User: Which surface does this minibinder cover on the HTH araC/xylS-type domain-containing protein from Pseudomonas putida?

Target: MSLSLQGRLSRSRERLVKRLILDRLASGIEVQALADACYLSRSHFSRAFKRSTGVAPQLWIQQQRIVRARKLLRGSDLSLSQIALECGFCDQAHFCRSFARAVGDTPLGWRAGS

Starting binder: NDGDEPVPINDDMILDMKSYIALMWLAGETDADTIFESMMRDLGISPRNRRVRAEFDRLLAEARRRAA

The predicted pose of the binder on its target:
């Protein structure tokens, strides 16, 4: 069994899956490929990941992109297009919409400390 | 130290090891020693455990054969 008694990913696989997602945040990684490597269907993997982390894999990836973007906005002088690329958004417009939805403020407003 | 804390190698551990190999390959890491040391660190098992290393080597050989 690749799952614990509570339907979670094992600790070792959870850590490696998270690391792989974070290392490939900009380029992306297919949830199906992660599931295959864990010997789970995509639906079972998504459920096990959610039990382990609290959210489904796609939402977790999006959350991590926003976390990285918040850090870059206040911790660097990178442009919005550079931050979008570094965080794995397909373009600046997508980044700005996703950020505003997640944070409740525009990226520039966030950077200025509004 | 070849027996201080016996590690059971049951079906769940075998599947966990197989999955770990596949995930490391997906990450682009194919070196046997690197994969084993990383796995043992995450499992909290001594990388000098000969019984676990032997099972890992068997599982890696199977994975390489199936990929060929």
């Amino acid at each position: 069994m690749s799952l614990s008694l509570q339907g979670r990913l094992s600790r070792s696989r959870e850590r490696l899956v998270k690391r792989l997602i974070l290392d490939r945040l900009a380029s992306g990684i297919e949830v199906q490929a992660l599931a295959d490597a864990c010997y789970l269907s995509r639906s079972h993997f998504s459920r096990a990941f959610k039990r382990s982390t609290g959210v489904a894999p796609q939402l977790w990836i999006q959350q991590q992109r926003i976390v990285r973007a918040r850090k870059l906005l206040r911790g660097s002088d990178l442009s919005l297009s550079q931050i979008a690329l570094e965080c794995g958004f397909c373009d600046q417009a997508h980044f700005c919409r996703s950020f505003a939805r997640a944070v409740g403020d525009t990226p520039l407003g966030w950077r200025a400390g509004s | 130290n070849d027996g201080d804390e016996p590690v059971p190698i049951n079906d769940d551990m075998i599947l966990d090891m197989k999955s770990y190999i596949a995930l490391m390959w997906l990450a682009g890491e194919t070196d046997a020693d690197t994969i084993f040391e990383s796995m043992m660190r995450d499992l909290g098992i001594s990388p000098r455990n000969r019984r676990v290393r032997a099972e890992f080597d068997r599982l890696l050989a199977e994975a390489r054969r199936r990929a060929a």

Reply: It covers the target's N-terminal loop, the helix bearing R13, L16 and L20, and a neighboring patch around A37 and Y39. All structures and binding outcomes here come from prediction, not measurement. Each variant is compared with the incumbent, the best design so far, and all mutations are in the binder.

User: What do K to Y at position 18 and A to L at position 27 do?

Reply: They are predicted to be tolerated, with no clear gain, so the starting design remains the incumbent. Y18 rests on target Y39 as the lysine does. L27 reaches target R19, L20 and D23, where alanine only grazes the surface, but other contacts slip, perhaps offsetting this.

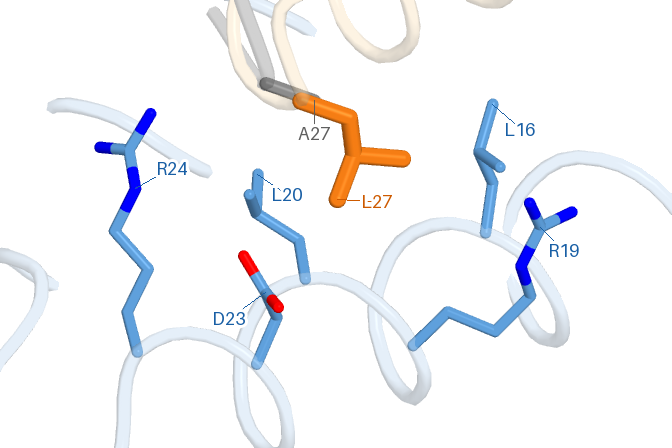
A to L at position 27 beside target L16, R19, L20, D23 and R24, with the old side chain gray, the new orange and the target blue. Dashes in these pictures mark polar contacts in a single prediction; the discussion ignores those that don't recur across predictions.

User: And L to P at position 15 with Y to F at position 20?

Reply: Predicted affinity decreases. P15 loses leucine's packing on target M1 and Y39, and F20 keeps target L16 but loses S12. Proline may also strain the first helix.

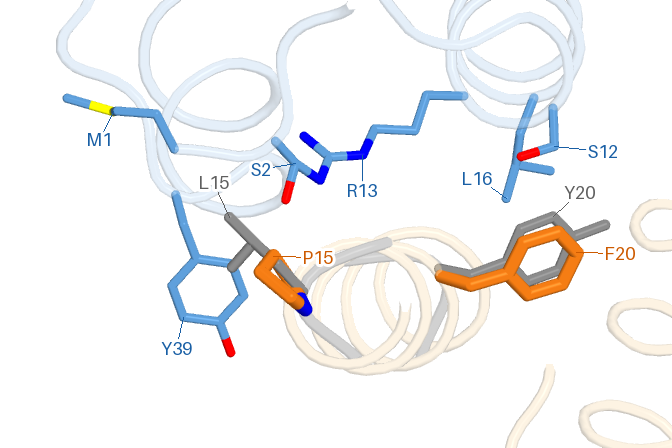
L to P at position 15 and Y to F at position 20, near target S2, S12, L16 and Y39.

User: How about D to H at position 12 and A to P at position 27?

Reply: This is a much poorer predicted binder, with no reliable placement on the target. Neither original residue makes much contact, so proline disrupting the helix is a plausible cause.

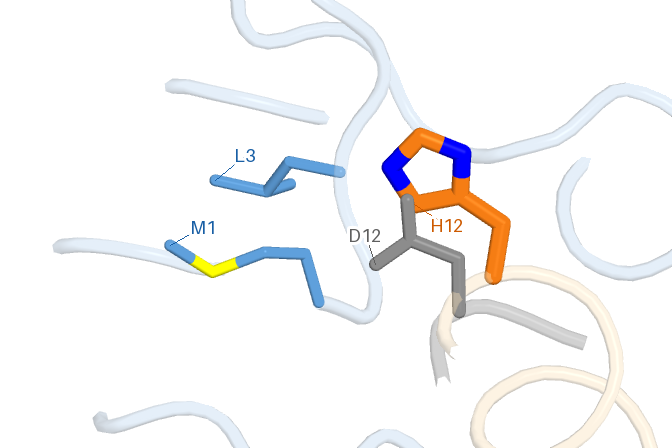
D to H at position 12 near target M1 and L3, with the variant overlaid on the earlier design's pose.

User: What about D to V at position 16 and Y to S at position 20?

Reply: The pair is predicted to be very damaging, leaving the binding mode uncertain. Valine cannot reproduce aspartate's hydrogen bond to target S10 or its salt bridge with R13. Serine lacks the ring that covers target S12 and L16.

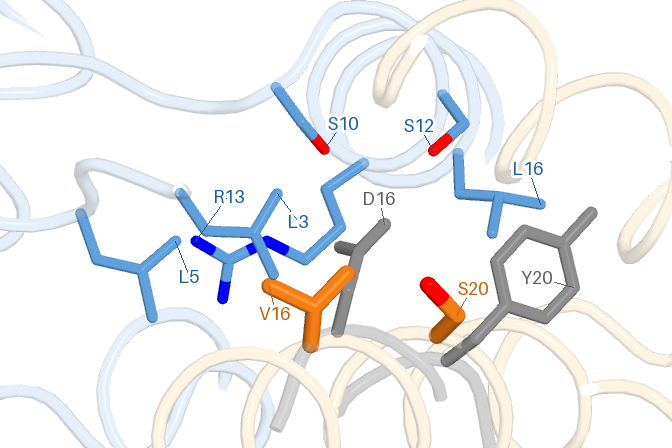
D to V at position 16 and Y to S at position 20, near target S10, S12, R13 and L16.

User: How do L to F at position 15 and L to V at position 23 fare?

Reply: Predicted affinity drops steeply, and no dependable pose emerges. Binder L23 nestles among target R13, L16, V17, A37 and C38, a pocket valine may underfill. Phenylalanine could also fit poorly beside target Y39.

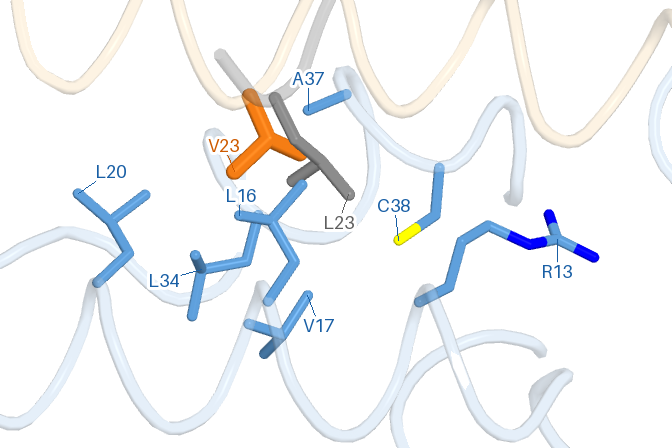
L to V at position 23 among target R13, L16, V17, A37 and C38.

User: And L to G at position 23 with L to V at position 26?

Reply: The variant is predicted to bind far worse and cannot be placed with confidence. Glycine removes the side chain from that pocket, while valine shortens the one lying on target L20, I29, A33 and L34. Lost hydrophobic packing is the likely cost.

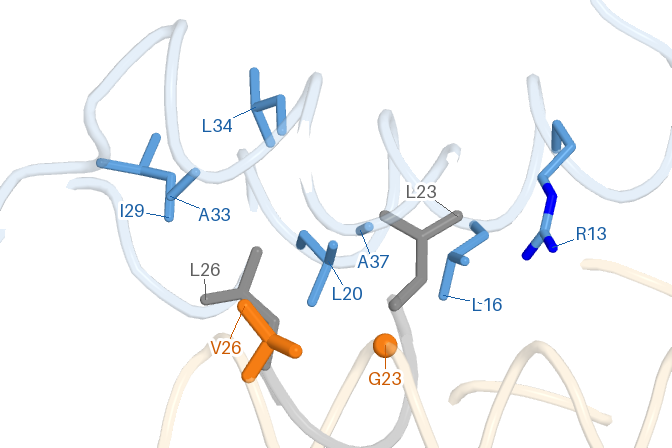
L to G at position 23 and L to V at position 26, facing target L16, L20, I29 and L34.

User: What follows from D to Y at position 16, A to V at position 27 and L to Y at position 43?

Reply: The result is a poorer predicted binder. V27 packs on target L20 and Y43 finds no stable partner. Y16 gives up the bonds to target S10 and R13, which probably outweighs new hydrogen bonds elsewhere.

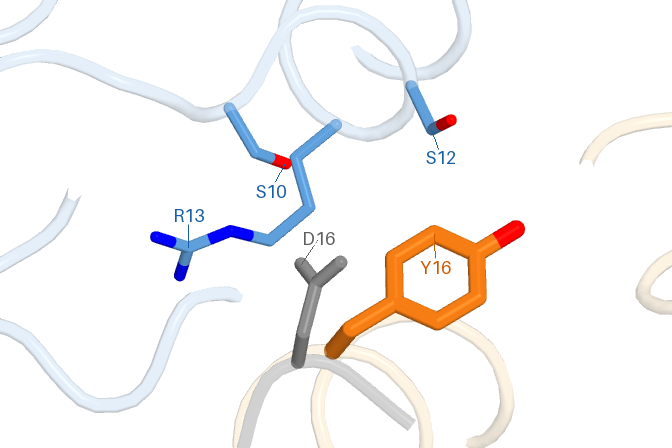
D to Y at position 16 beside target S10, S12 and R13.

User: What about D to P at position 11 with A to L at position 27?

Reply: Predicted affinity increases, making this the incumbent. L27 lies against target R19 and L20, offering more nonpolar surface than alanine. Position 11 has no lasting contact either way, though proline may suit the start of a helix. Leucine brings no net gain in its earlier pairing, so it cannot take sole credit.

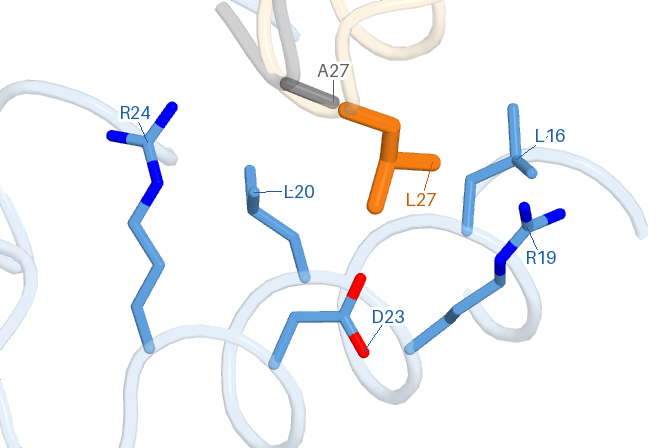
A to L at position 27 near target R19, L20 and D23.

User: How do S to L at position 19 and A to L at position 22 compare?

Reply: They are predicted to be severely damaging, with no trustworthy pose. Binder S19 sits against target R13 and C38 and hydrogen-bonds to the backbone of A37, which binder A22 also touches. Leucines cannot supply that hydroxyl and may crowd the spot.

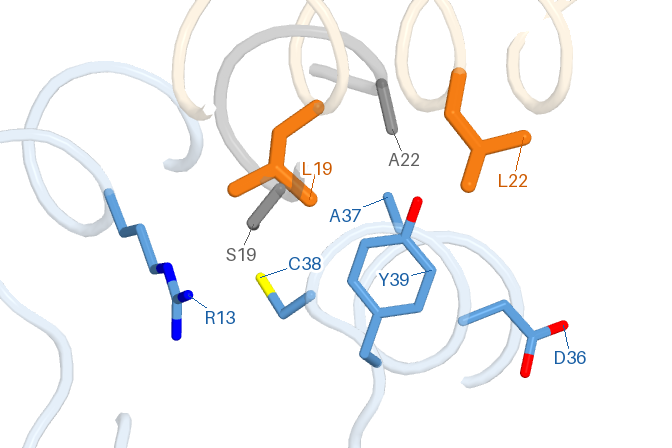
S to L at position 19 and A to L at position 22, near target R13, A37 and C38.

User: And L to G at position 15 with S to Y at position 19?

Reply: Predicted binding is much worse, and the placement is unresolved. Glycine removes the side chain touching target Y39, and tyrosine's hydroxyl probably sits too far out to replace serine's.

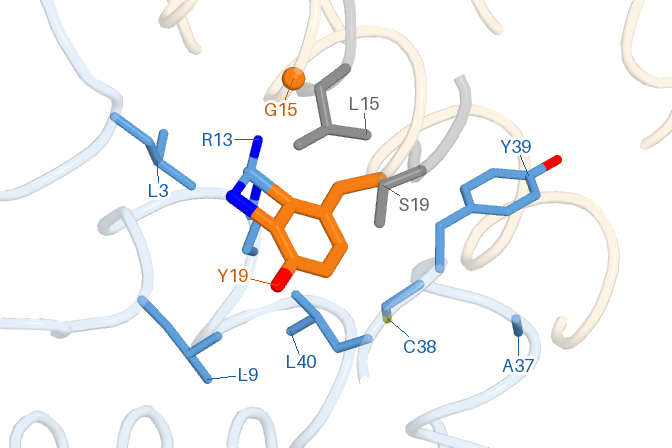
L to G at position 15 and S to Y at position 19, near target R13, A37 and Y39.

User: What about S to G at position 19 and A to I at position 22?

Reply: Predicted affinity decreases sharply. I22 touches target Y39 as well as A37, but G19 only skims the surface and loses the hydrogen bond. Smallness alone seems insufficient at 19, though isoleucine may share the blame.

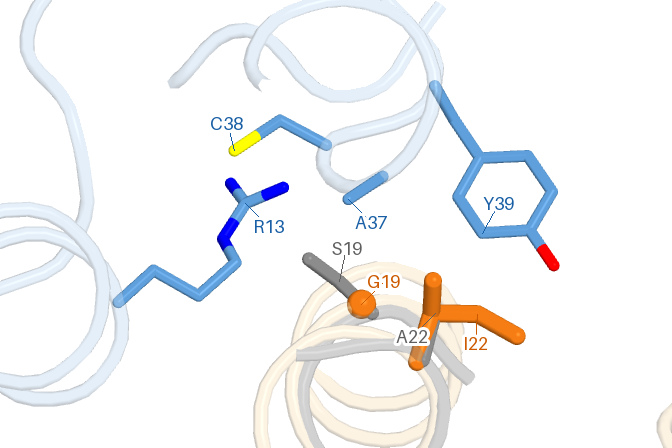
S to G at position 19 and A to I at position 22, near target R13, A37, C38 and Y39.

User: What do M to I at position 24 and R to P at position 66 do?

Reply: The variant is predicted to bind worse. Isoleucine loses the flexible methionine's contact with target L16. Binder R66 only brushes target Y39, so any cost of proline may come from disturbing the third helix.

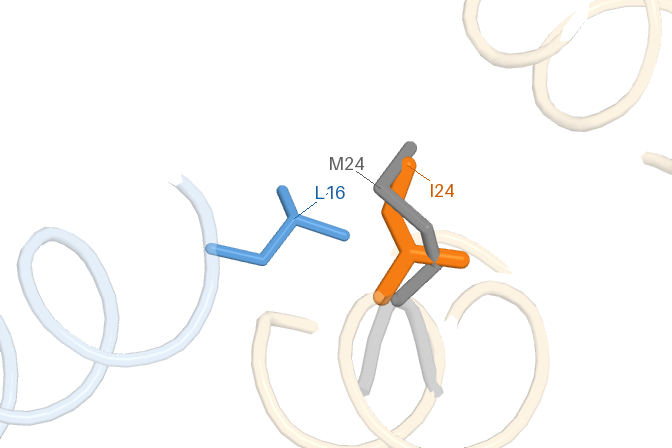
M to I at position 24 near target L16.

User: And S to L at position 19 with L to M at position 27?

Reply: This is a far poorer predicted binder, lacking a credible pose. The serine's bond to target A37 is again impossible, and methionine replaces the leucine on target R19 and L20.

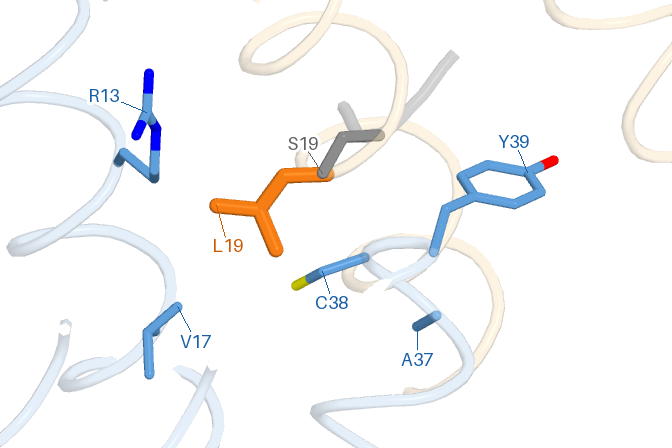
S to L at position 19 near target R13, A37 and C38.

User: How about L to Y at position 15, Y to R at position 20 and M to L at position 24?

Reply: Together they are predicted to be highly damaging, and the docking is uncertain. The original residues cover target Y39, S12 and L16. Arginine may also be repelled by target R13 and R15.

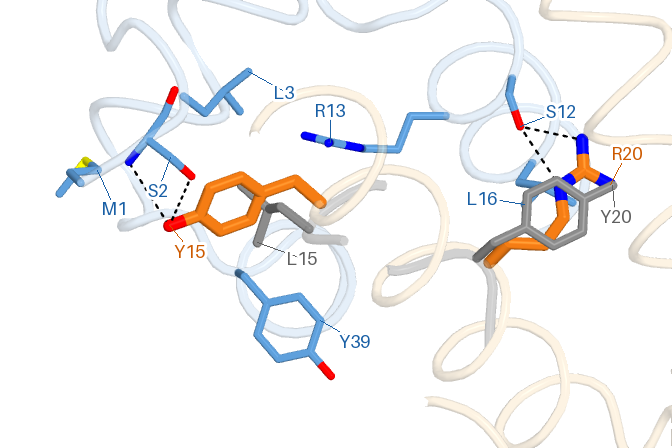
L to Y at position 15 and Y to R at position 20, near target S12, R13, L16 and Y39.

User: What of L to I at position 15, S to V at position 19 and L to Y at position 27?

Reply: Predicted affinity falls a long way, with no settled arrangement. Valine has no hydroxyl for target A37, and the other mutations reshape side chains lying on target Y39, R19 and L20. Their effects cannot be separated.

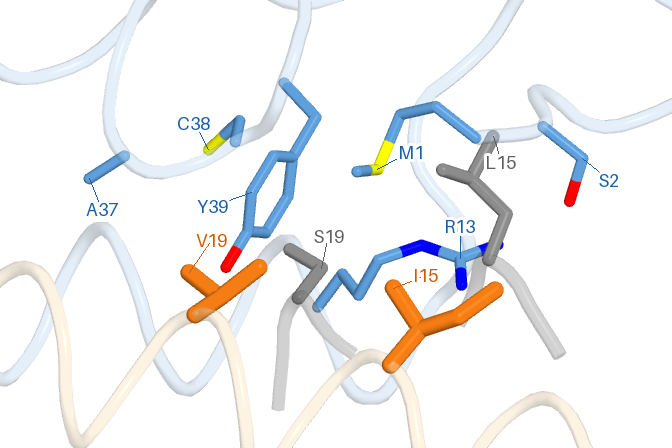
L to I at position 15 and S to V at position 19, near target R13, A37 and Y39.

User: And S to T at position 19 with L to M at position 27?

Reply: The variant is predicted to bind much worse. M27 retains leucine's partners. T19 still touches target R13 and C38 but loses the bond to A37, and binder D16 loses its bond to target S10. Threonine's extra methyl may misalign the hydroxyl.

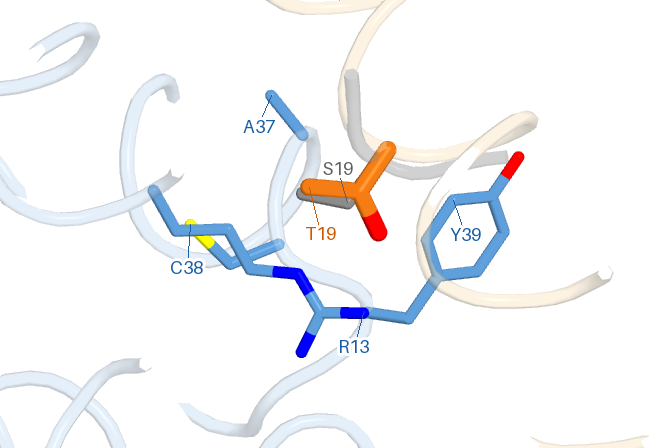
S to T at position 19 near target R13, A37, C38 and Y39.

User: What about P to D at position 8, L to F at position 43 and N to H at position 49?

Reply: They are predicted to be advantageous and are carried into the new incumbent. F43, on the second helix, packs on target S12, where leucine has no stable contact. Loop positions 8 and 49 have no lasting target contact before or after, so the contacts explain the gain only partly.

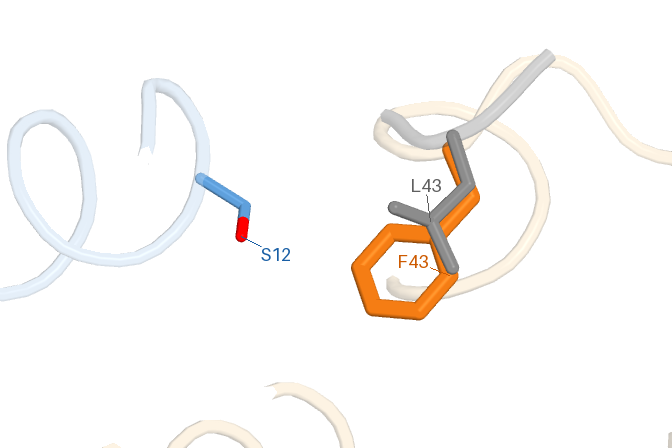
L to F at position 43 beside target S12.

User: How do D to E at position 12 and D to E at position 16 fare?

Reply: This is a better predicted binder and becomes the incumbent. The hydrogen bond from position 12 moves from target S2 to S4. E16 keeps the bonds to target S10 and R13 and adds packing on L3 and R13. Longer reach with the same charge plausibly helps, even though binder F43 loses target S12.

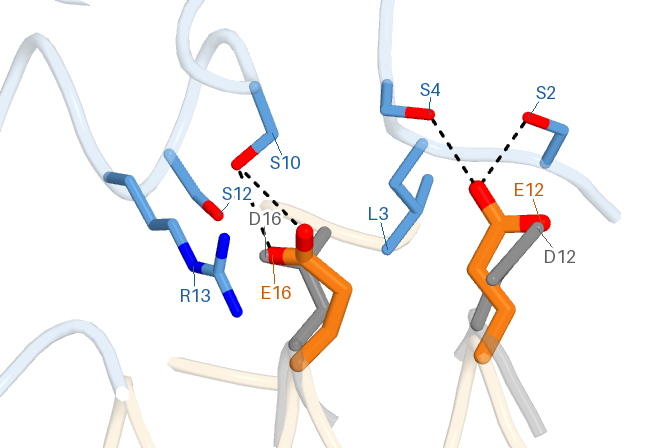
D to E at positions 12 and 16, near target S2, L3, S4, S10 and R13.

User: And A to G at position 22 with D to E at position 42?

Reply: Predicted affinity decreases. E42 preserves the packing on target S12 and the salt bridge with R15, but binder Y20 loses its hydrogen bond to that arginine. G22 hardly reaches target A37 and may loosen the helix.

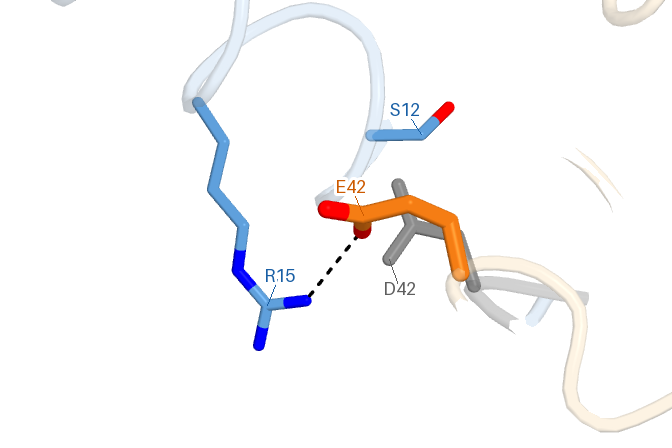
D to E at position 42 beside target S12 and R15.

User: Which design is best overall?

Reply: The incumbent with D8, P11, E12, E16, L27, F43 and H49 is a far better predicted binder than the start, with a confidently modelled interface.

Final binder: NDGDEPVDINPEMILEMKSYIALMWLLGETDADTIFESMMRDFGISPRHRRVRAEFDRLLAEARRRAA

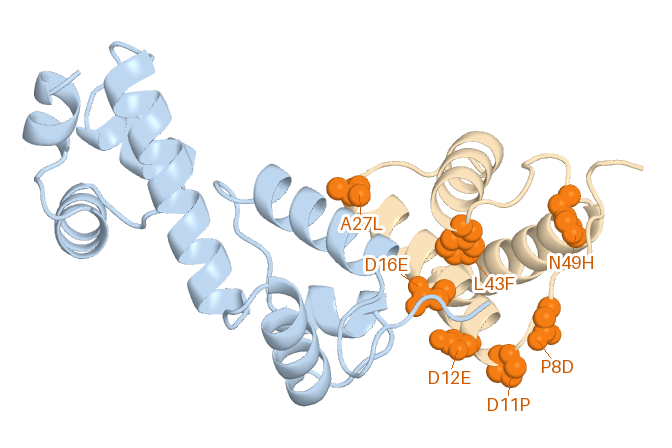
The final complex, with the target pale blue, the binder pale orange and side chains differing from the start as orange spheres.

User: What does this target want from a binder?

Reply: The predictions favor one helix carrying most of the interface, though mutations come in groups and individual preferences are inferred. Binder L23, M24, L26 and L27 cover the hydrophobic patch around target L16 and L20. Binder Y20 lies on target L16 and hydrogen-bonds to R15, while binder L15 and K18 rest on target Y39.

Acidic side chains suit the polar edge, with binder E12 meeting target S4, binder E16 meeting S10 and R13, and binder D42 meeting R15. Against target A37, the predictions favor serine at 19 and alanine at 22; every variant replacing that serine is predicted to bind far worse. They disfavor losing the acid at 16, shrinking the leucines at 23 and 26, and putting proline or glycine within the binding helix.